# Shaping a minibinder to ribosome-binding factor A

A protein surface that mixes greasy and charged side chains poses a double problem: a binder must cover the nonpolar atoms without stranding the polar ones. The site considered here, on ribosome-binding factor A from candidate phyla bacteria, was such a surface, built from helix, strand and loop. The structures and outcomes below were all predicted by computer, and none was measured.

Target sequence: MATNRIKQINALLQSQLSRLLLKELDFKEGIIATVIKVDTTKDLSICRVFLSVMPEKETRETLKFLRRNVVSLQMALNKKVFLRKTPKLVFLPYQETEEIRVEKLLEEL

Starting 69-residue minibinder: MSLEEQVEELKKEIEKNIEKIKDPKIKKEALIHFNTIKNAGLSDKDFLKAGRKFLRIVKNARKEEEAAQ

The two are predicted to dock like this:
Amino acid sequence: MATNRIKQINALLQSQLSRLLLKELDFKEGIIATVIKVDTTKDLSICRVFLSVMPEKETRETLKFLRRNVVSLQMALNKKVFLRKTPKLVFLPYQETEEIRVEKLLEEL
Amino acid sequence: MSLEEQVEELKKEIEKNIEKIKDPKIKKEALIHFNTIKNAGLSDKDFLKAGRKFLRIVKNARKEEEAAQ
Repeated sequence: MATNRIKQINALLQSQLSRLLLKELDFKEGIIATVIKVDTTKDLSICRVFLSVMPEKETRETLKFLRRNVVSLQMALNKKVFLRKTPKLVFLPYQETEEIRVEKLLEEL
Repeated sequence: MSLEEQVEELKKEIEKNIEKIKDPKIKKEALIHFNTIKNAGLSDKDFLKAGRKFLRIVKNARKEEEAAQ
């Protein structure tokens, strides 16, 4: 099914982006950013990359840094994945509370 | 000590420090980052580099938590 293919692409992109962020970028000292999930459009034009940043107060500056380095990340990602079209990366903060809140409500029902 | 043994020692020290975080939101955030580092498929050398940096961040979070109390 189409959703299975997108799930496989998301898993590949998340894995390679996680490695790239941990290996290739020099974040400001005392900061770590990790990929929580990715959400790639079916036409492969856009990949939304949801990030957690620790400490949380550094989130805005870290997203700004990633956006400034997006071309380098796109090039590195292109070398690791064999997709006809590597999606454009859009970095977003992960808002865990919304997803956890919905998940908790469903468990209580 | 081999790199593999250093990795296992570092994992144990990270876990110990995360456990001592009092704020459950910060603790859960730290667990998410730790799981990401563990599952990234890093070589032992890359794991040690990322993990030691992460350990310092966790220790800093503990210090800030203690200072706020």

The binder's second helix lay against the target's strands, with His33 hydrogen bonding to target Thr34 and Ser52. The following loop met target Arg19 and Lys23, and the third helix covered target Gly30 to Ile32. Each candidate was made from, and compared with, the reference: the best design so far, initially this one.

## Candidate 1

Threonine in place of Ile57, with aspartate in place of Glu64, left the ranking essentially unchanged and was not kept. Ile57 had packed against target Gly30, Ile31, Ile32 and Met54. Threonine missed both isoleucines but hydrogen bonded to the Gly30 backbone, perhaps in compensation. The shorter Asp64 lost the salt bridge to target Lys57.

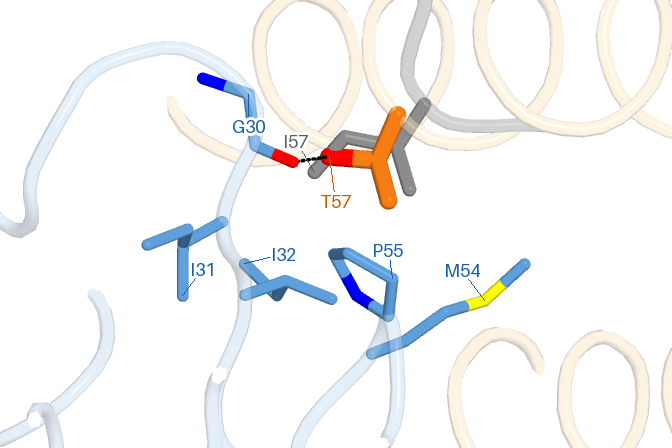
Threonine in place of Ile57 near target Gly30, Ile32 and Met54, with the old side chain gray, the new one orange and the target blue. Dashes in these pictures mark polar contacts in a single prediction; the text counts only contacts that most of the models share.

## Candidate 2

With aspartate in place of Glu29 and phenylalanine in place of His33, the binder underperformed badly in silico. Asp29 remained near the like-charged target Glu56. Phe33 covered the same strand residues as histidine but could not hydrogen bond to target Thr34 or Ser52. A wholly nonpolar ring may have suited those hydroxyl-bearing neighbours poorly.

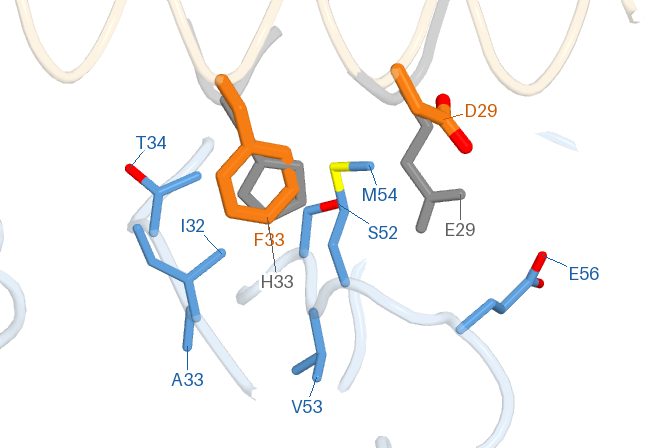
Phenylalanine in place of His33 and aspartate in place of Glu29, near target Thr34, Ser52 and Glu56.

## Candidate 3

Leucine in place of Thr36 and tryptophan in place of Leu42 were predicted to impair binding severely. Leu36 reached target Ile36 as well as Thr34, but Trp42 gave up leucine's packing on target Lys23 and only grazed Ser18. The binder shifted, and its Ala40 lost a backbone hydrogen bond to target Arg19, suggesting that the indole was too bulky for this loop.

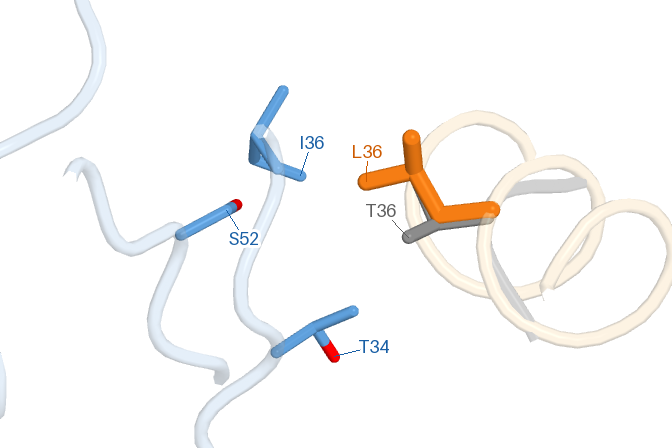
Leucine in place of Thr36 near target Thr34 and Ile36, with the old binder overlaid on the new pose.

## Candidate 4

Tyrosine in place of His33, together with phenylalanine in place of Ile57, outperformed the reference in silico. Tyr33 gave up histidine's hydrogen bonds and settled against target Leu22, Ile32 and Ala33, while Phe57 covered target Gly30, Ile32 and Met54. The binder's Glu29 left target Glu56 to hydrogen bond with Ser52, and its Lys53 paired with target Asp26. Broader nonpolar cover and reduced repulsion may both have helped. This became the reference.

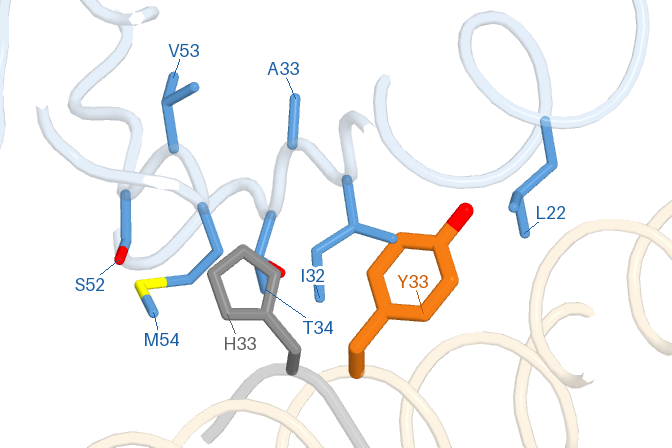
Tyrosine in place of His33 among target Leu22, Ile32, Ala33 and Thr34.

## Candidate 5

Phenylalanine in place of Ile26, tyrosine in place of Ile32 and leucine in place of Phe57 ranked far lower. The new rings firmed up marginal contacts, Phe26 with target Met54 and Tyr32 with target Thr34 and Ile36. Leu57, however, traded target Met54 for Ile31, and the binder lost its links from Gly41 to target Arg19 and from Lys53 to target Asp26. The added packing apparently did not repay those losses.

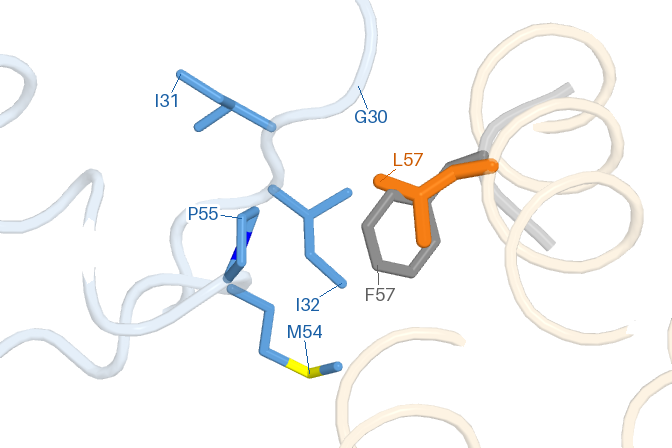
Leucine in place of Phe57 beside target Gly30, Ile31, Ile32 and Met54.

## Candidate 6

A binder with glutamate in place of Lys28, phenylalanine in place of Glu29 and glutamine in place of Lys59 was less likely to bind, by the model. Phe29 exchanged the hydrogen bond to target Ser52 for broad packing across the strands. Binder positions 28 and 59 had no lasting target contact before or after, so the contacts offered no clear explanation.

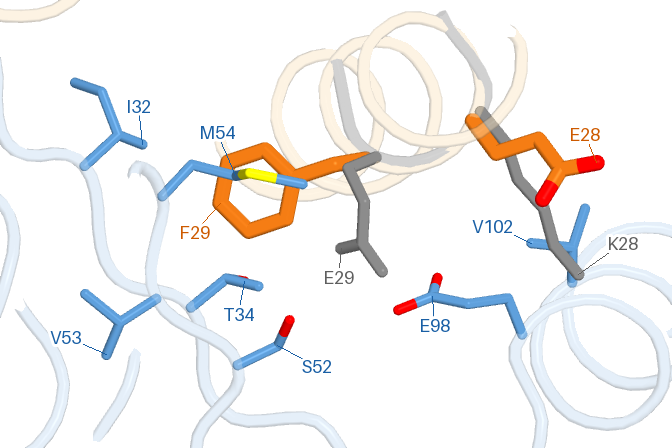
Phenylalanine in place of Glu29 and glutamate in place of Lys28, with target Ile32, Ser52 and Met54, the old binder overlaid on the new pose.

## Candidate 7

Arginine in place of Gly41, with leucine in place of Phe57, proved far inferior by the score. Glycine's backbone had hydrogen bonded to target Arg19, whereas Arg41 scarcely met it, possibly because like charges repelled. Leu57 kept phenylalanine's partners and added target Ile31, but the salt bridge to target Asp26 disappeared. Leu57 had now featured in two large declines, though never alone.

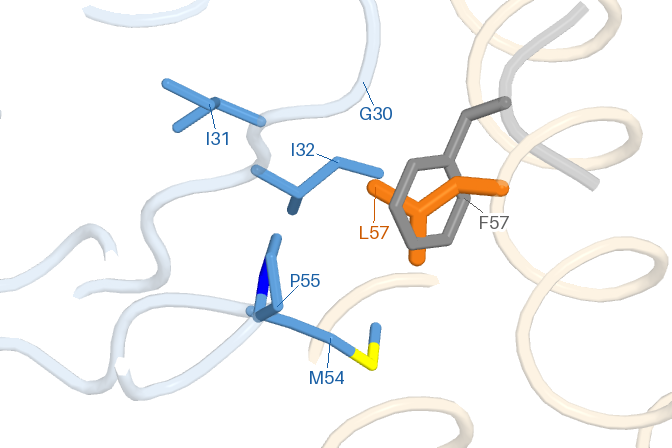
Leucine in place of Phe57 near target Gly30, Ile32 and Met54.

## Candidate 8

The model judged binding much less likely with methionine in place of Ile37, tyrosine in place of Leu42 and alanine in place of Arg56. Met37 loosened isoleucine's contact with target Leu22, although Tyr42 reached both Leu22 and Lys23. Ala56 could not keep the salt bridge to target Glu29, and binder Lys53 let go of target Asp26 and Phe27. Losing these polar links together may have freed the third helix.

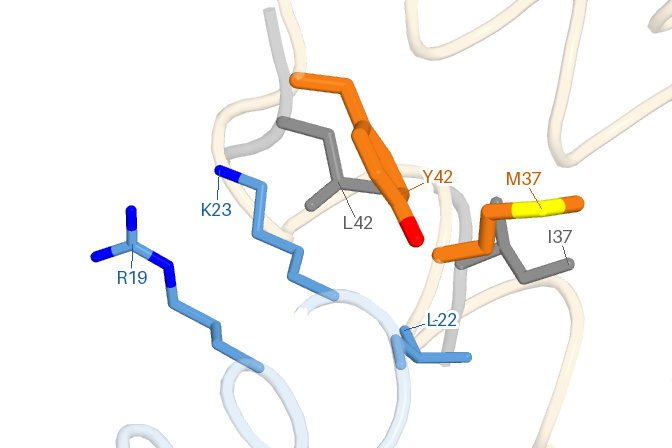
Tyrosine in place of Leu42 and methionine in place of Ile37, by target Arg19, Leu22 and Lys23.

## Candidate 9

Phenylalanine in place of Glu29, histidine in place of Tyr33 and valine in place of Ala40 were predicted to improve binding. Phe29 spread over target Ile32, Ser52, Val53 and Met54, where glutamate had hydrogen bonded to Ser52 and touched Met54. His33 withdrew from target Leu22 and Ala33 but regained its hydrogen bond to Thr34. Val40 exchanged a backbone hydrogen bond to target Arg19 for packing against it.

Since Phe29 had also appeared in the lower-ranked candidate 6, its companions seemed to matter. All three mutations entered the new reference.

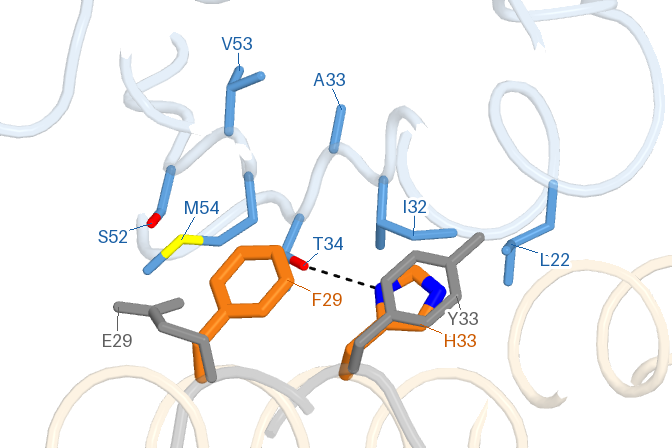
Phenylalanine in place of Glu29 and histidine in place of Tyr33, over target Ile32, Thr34, Ser52 and Met54.

## Candidate 10

Asparagine in place of His33, tryptophan in place of Arg56 and aspartate in place of Phe57 underperformed heavily in silico. No reliable pose emerged, so new contacts could not be read. The old side chains had supplied a hydrogen bond to target Thr34, a salt bridge to target Glu29 and cover for target Ile32 and Met54. Burying a carboxylate against that last pair would probably be costly.

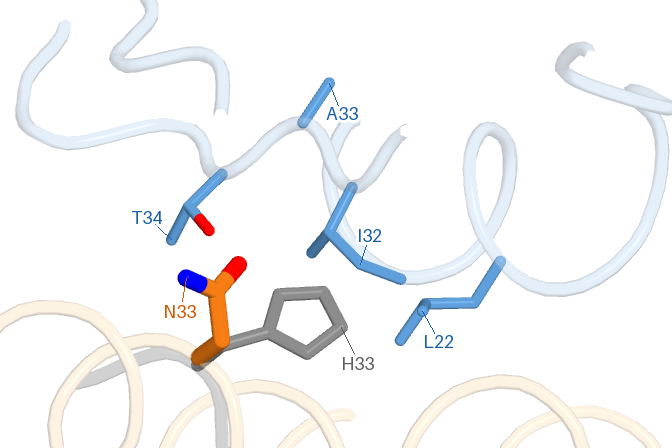
Asparagine in place of His33 near target Ile32 and Thr34, with the variant overlaid on the reference pose.

## Candidate 11

Tyrosine in place of Phe29 and methionine in place of Leu42 ranked about level with the reference, which stood. Tyr29 kept target Ser52 and Met54 while trading Ile32 and Val53 for Ile36. Met42 moved from target Lys23 to Leu22. Each new side chain resembled the old, which plausibly explained the tolerance.

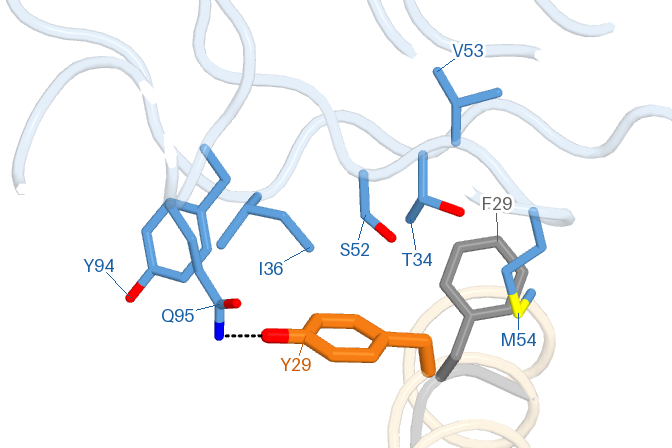
Tyrosine in place of Phe29 beside target Ile36, Ser52 and Met54.

## Candidate 12

With asparagine in place of both Lys25 and Arg56, and lysine in place of Phe57, the design was far inferior by the score. The asparagines forfeited salt bridges to target Glu56 and Glu29, respectively. Lys57 still lay on target Ile32 and Met54 and hydrogen bonded to the Gly30 backbone, but it brought a charge to a greasy patch. Any of these changes could have contributed.

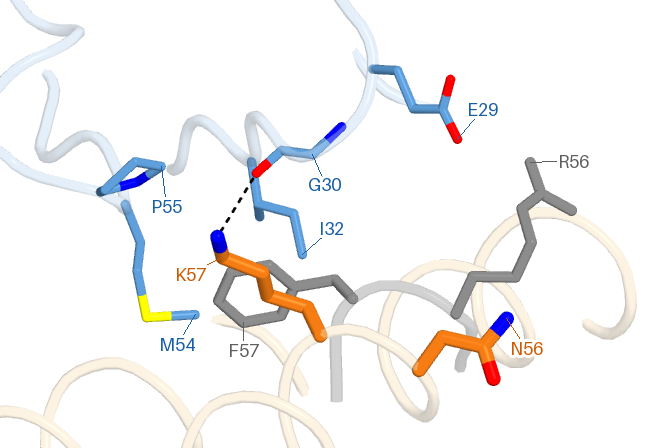
Lysine in place of Phe57 and asparagine in place of Arg56, near target Glu29, Gly30, Ile32 and Met54.

## Candidate 13

Valine in place of Ala50 and alanine in place of Lys53 ranked much lower. The model could not place this binder with confidence. Ala50 had fitted against target Leu22, where a branched side chain may have lacked room, and Lys53 had hydrogen bonded to the backbone of target Phe27.

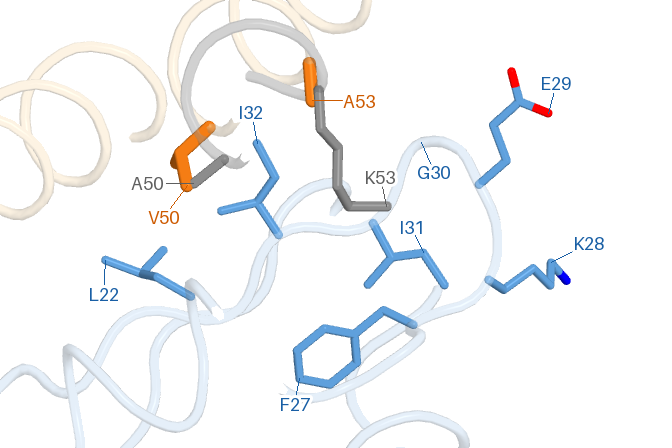
Alanine in place of Lys53 and valine in place of Ala50, near target Leu22 and Phe27.

## Candidate 14

Alanine in place of Ile37, with isoleucine in place of Leu42, made little difference in silico and was not carried forward. Even the small Ala37 touched target Leu22, and Ile42 moved from target Lys23 onto Arg19 and Leu22. The two positions seemed able to share the covering of that leucine.

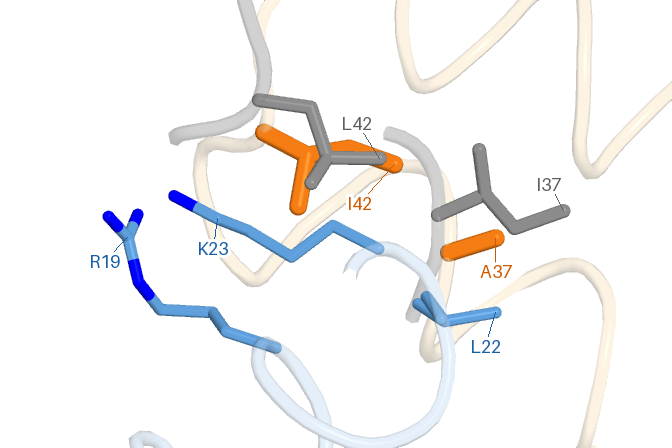
Isoleucine in place of Leu42 and alanine in place of Ile37, beside target Arg19, Leu22 and Lys23.

## Candidate 15

Serine in place of His33, aspartate in place of Val40 and phenylalanine in place of Arg56 made binding far less likely, by the model. The pose was too uncertain to interpret. Serine was probably too short to reproduce histidine's contacts with target Ile32 and Thr34. Valine's nonpolar contact with target Arg19 and the charge that had paired with target Glu29 were removed too.

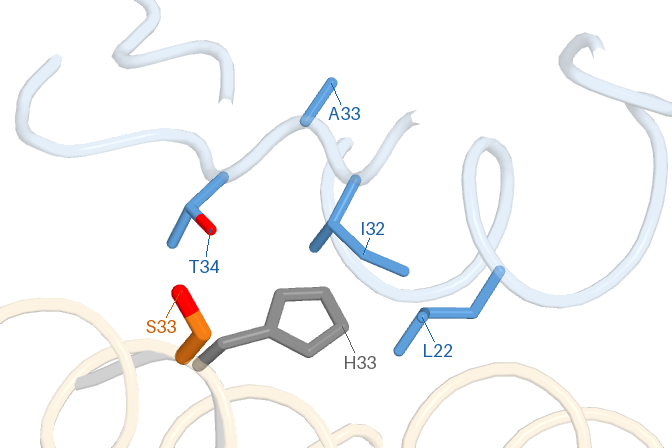
Serine in place of His33 near target Ile32 and Thr34, with the variant overlaid on the reference pose.

## Candidate 16

Methionine in place of His33, leucine in place of Ile37 and isoleucine in place of Val40 were predicted to impair binding sharply. Met33 packed on target Leu22, Ile32 and Thr34 but lacked histidine's hydrogen bond. Leu37 stayed on target Leu22, and Ile40 added target Ser18 and a backbone bond to Arg19. Meanwhile the third helix lost packing on target Leu22 and Lys23 and its bond to Phe27, perhaps displaced by the reshaped side chains.

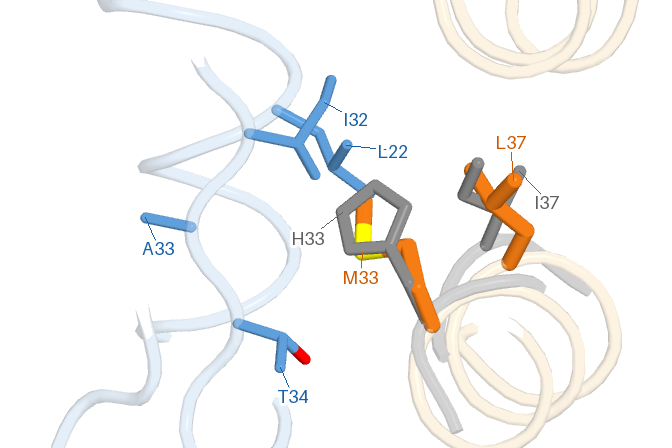
Methionine in place of His33 and leucine in place of Ile37, by target Leu22, Ile32 and Thr34.

## Candidate 17

Aspartate in place of Gly41, isoleucine in place of Lys53 and histidine in place of Arg56 scored on a par with the reference, which was retained. Asp41 preserved the backbone hydrogen bond to target Arg19. Ile53 and His56 gave up polar links to target Phe27 and Glu29, while binder Lys49 found target Asp26. Neither old link, then, appeared indispensable.

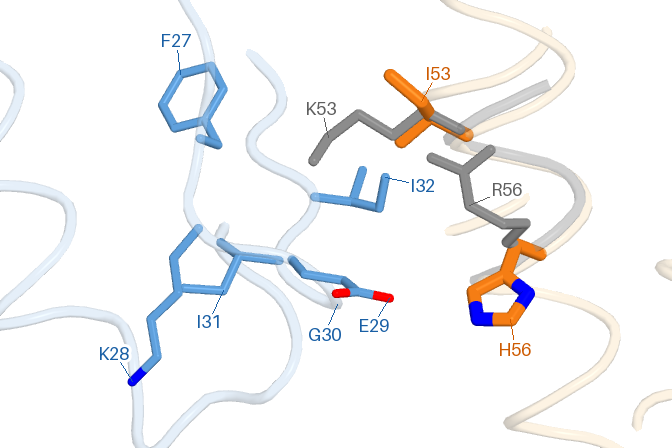
Isoleucine in place of Lys53 and histidine in place of Arg56, along target Phe27 to Ile32.

## The resulting design

Candidate 9 was the best overall, ranking far higher than the start with a confidently predicted interface. It differed from the start at Phe29, Val40 and Phe57.

Its sequence: MSLEEQVEELKKEIEKNIEKIKDPKIKKFALIHFNTIKNVGLSDKDFLKAGRKFLRFVKNARKEEEAAQ

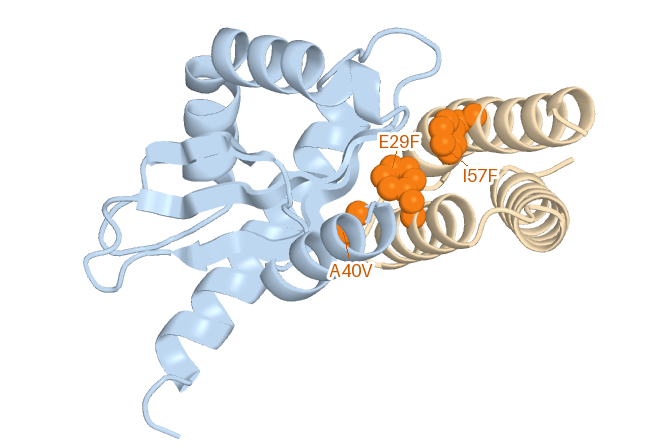
The whole final complex, with the target pale blue, the binder pale orange and side chains that differ from the start as orange spheres.

## What this target wants from a binder

Because mutations always came in groups, these preferences are inferences. The predictions favored aromatic cover of target Ile32 and Met54, supplied by binder Phe29 and Phe57 and supported by Phe54. Tyrosine was tolerated at binder position 29. At 57, threonine matched the original isoleucine, while leucine and charged residues appeared only in much poorer candidates. Position 33 favored a ring bearing a polar group, histidine or tyrosine, over phenylalanine, methionine or small polar residues.

Around target Arg19, Leu22 and Lys23, the predictions favored modest side chains on the binder: isoleucine or alanine at 37, valine at 40, alanine at 50 and a nonaromatic hydrophobe at 42. Position 41 suited glycine or aspartate, whose backbones bonded to target Arg19. Large rings at 42 and arginine at 41 looked best avoided.

At the rim, the best design paired binder Lys25, Asp46 and Arg56 with target Glu56, Lys23 and Glu29. Some polar links could be exchanged, but the predictions generally disfavored removing several without replacement, and extra nonpolar contact alone did not reliably raise the ranking.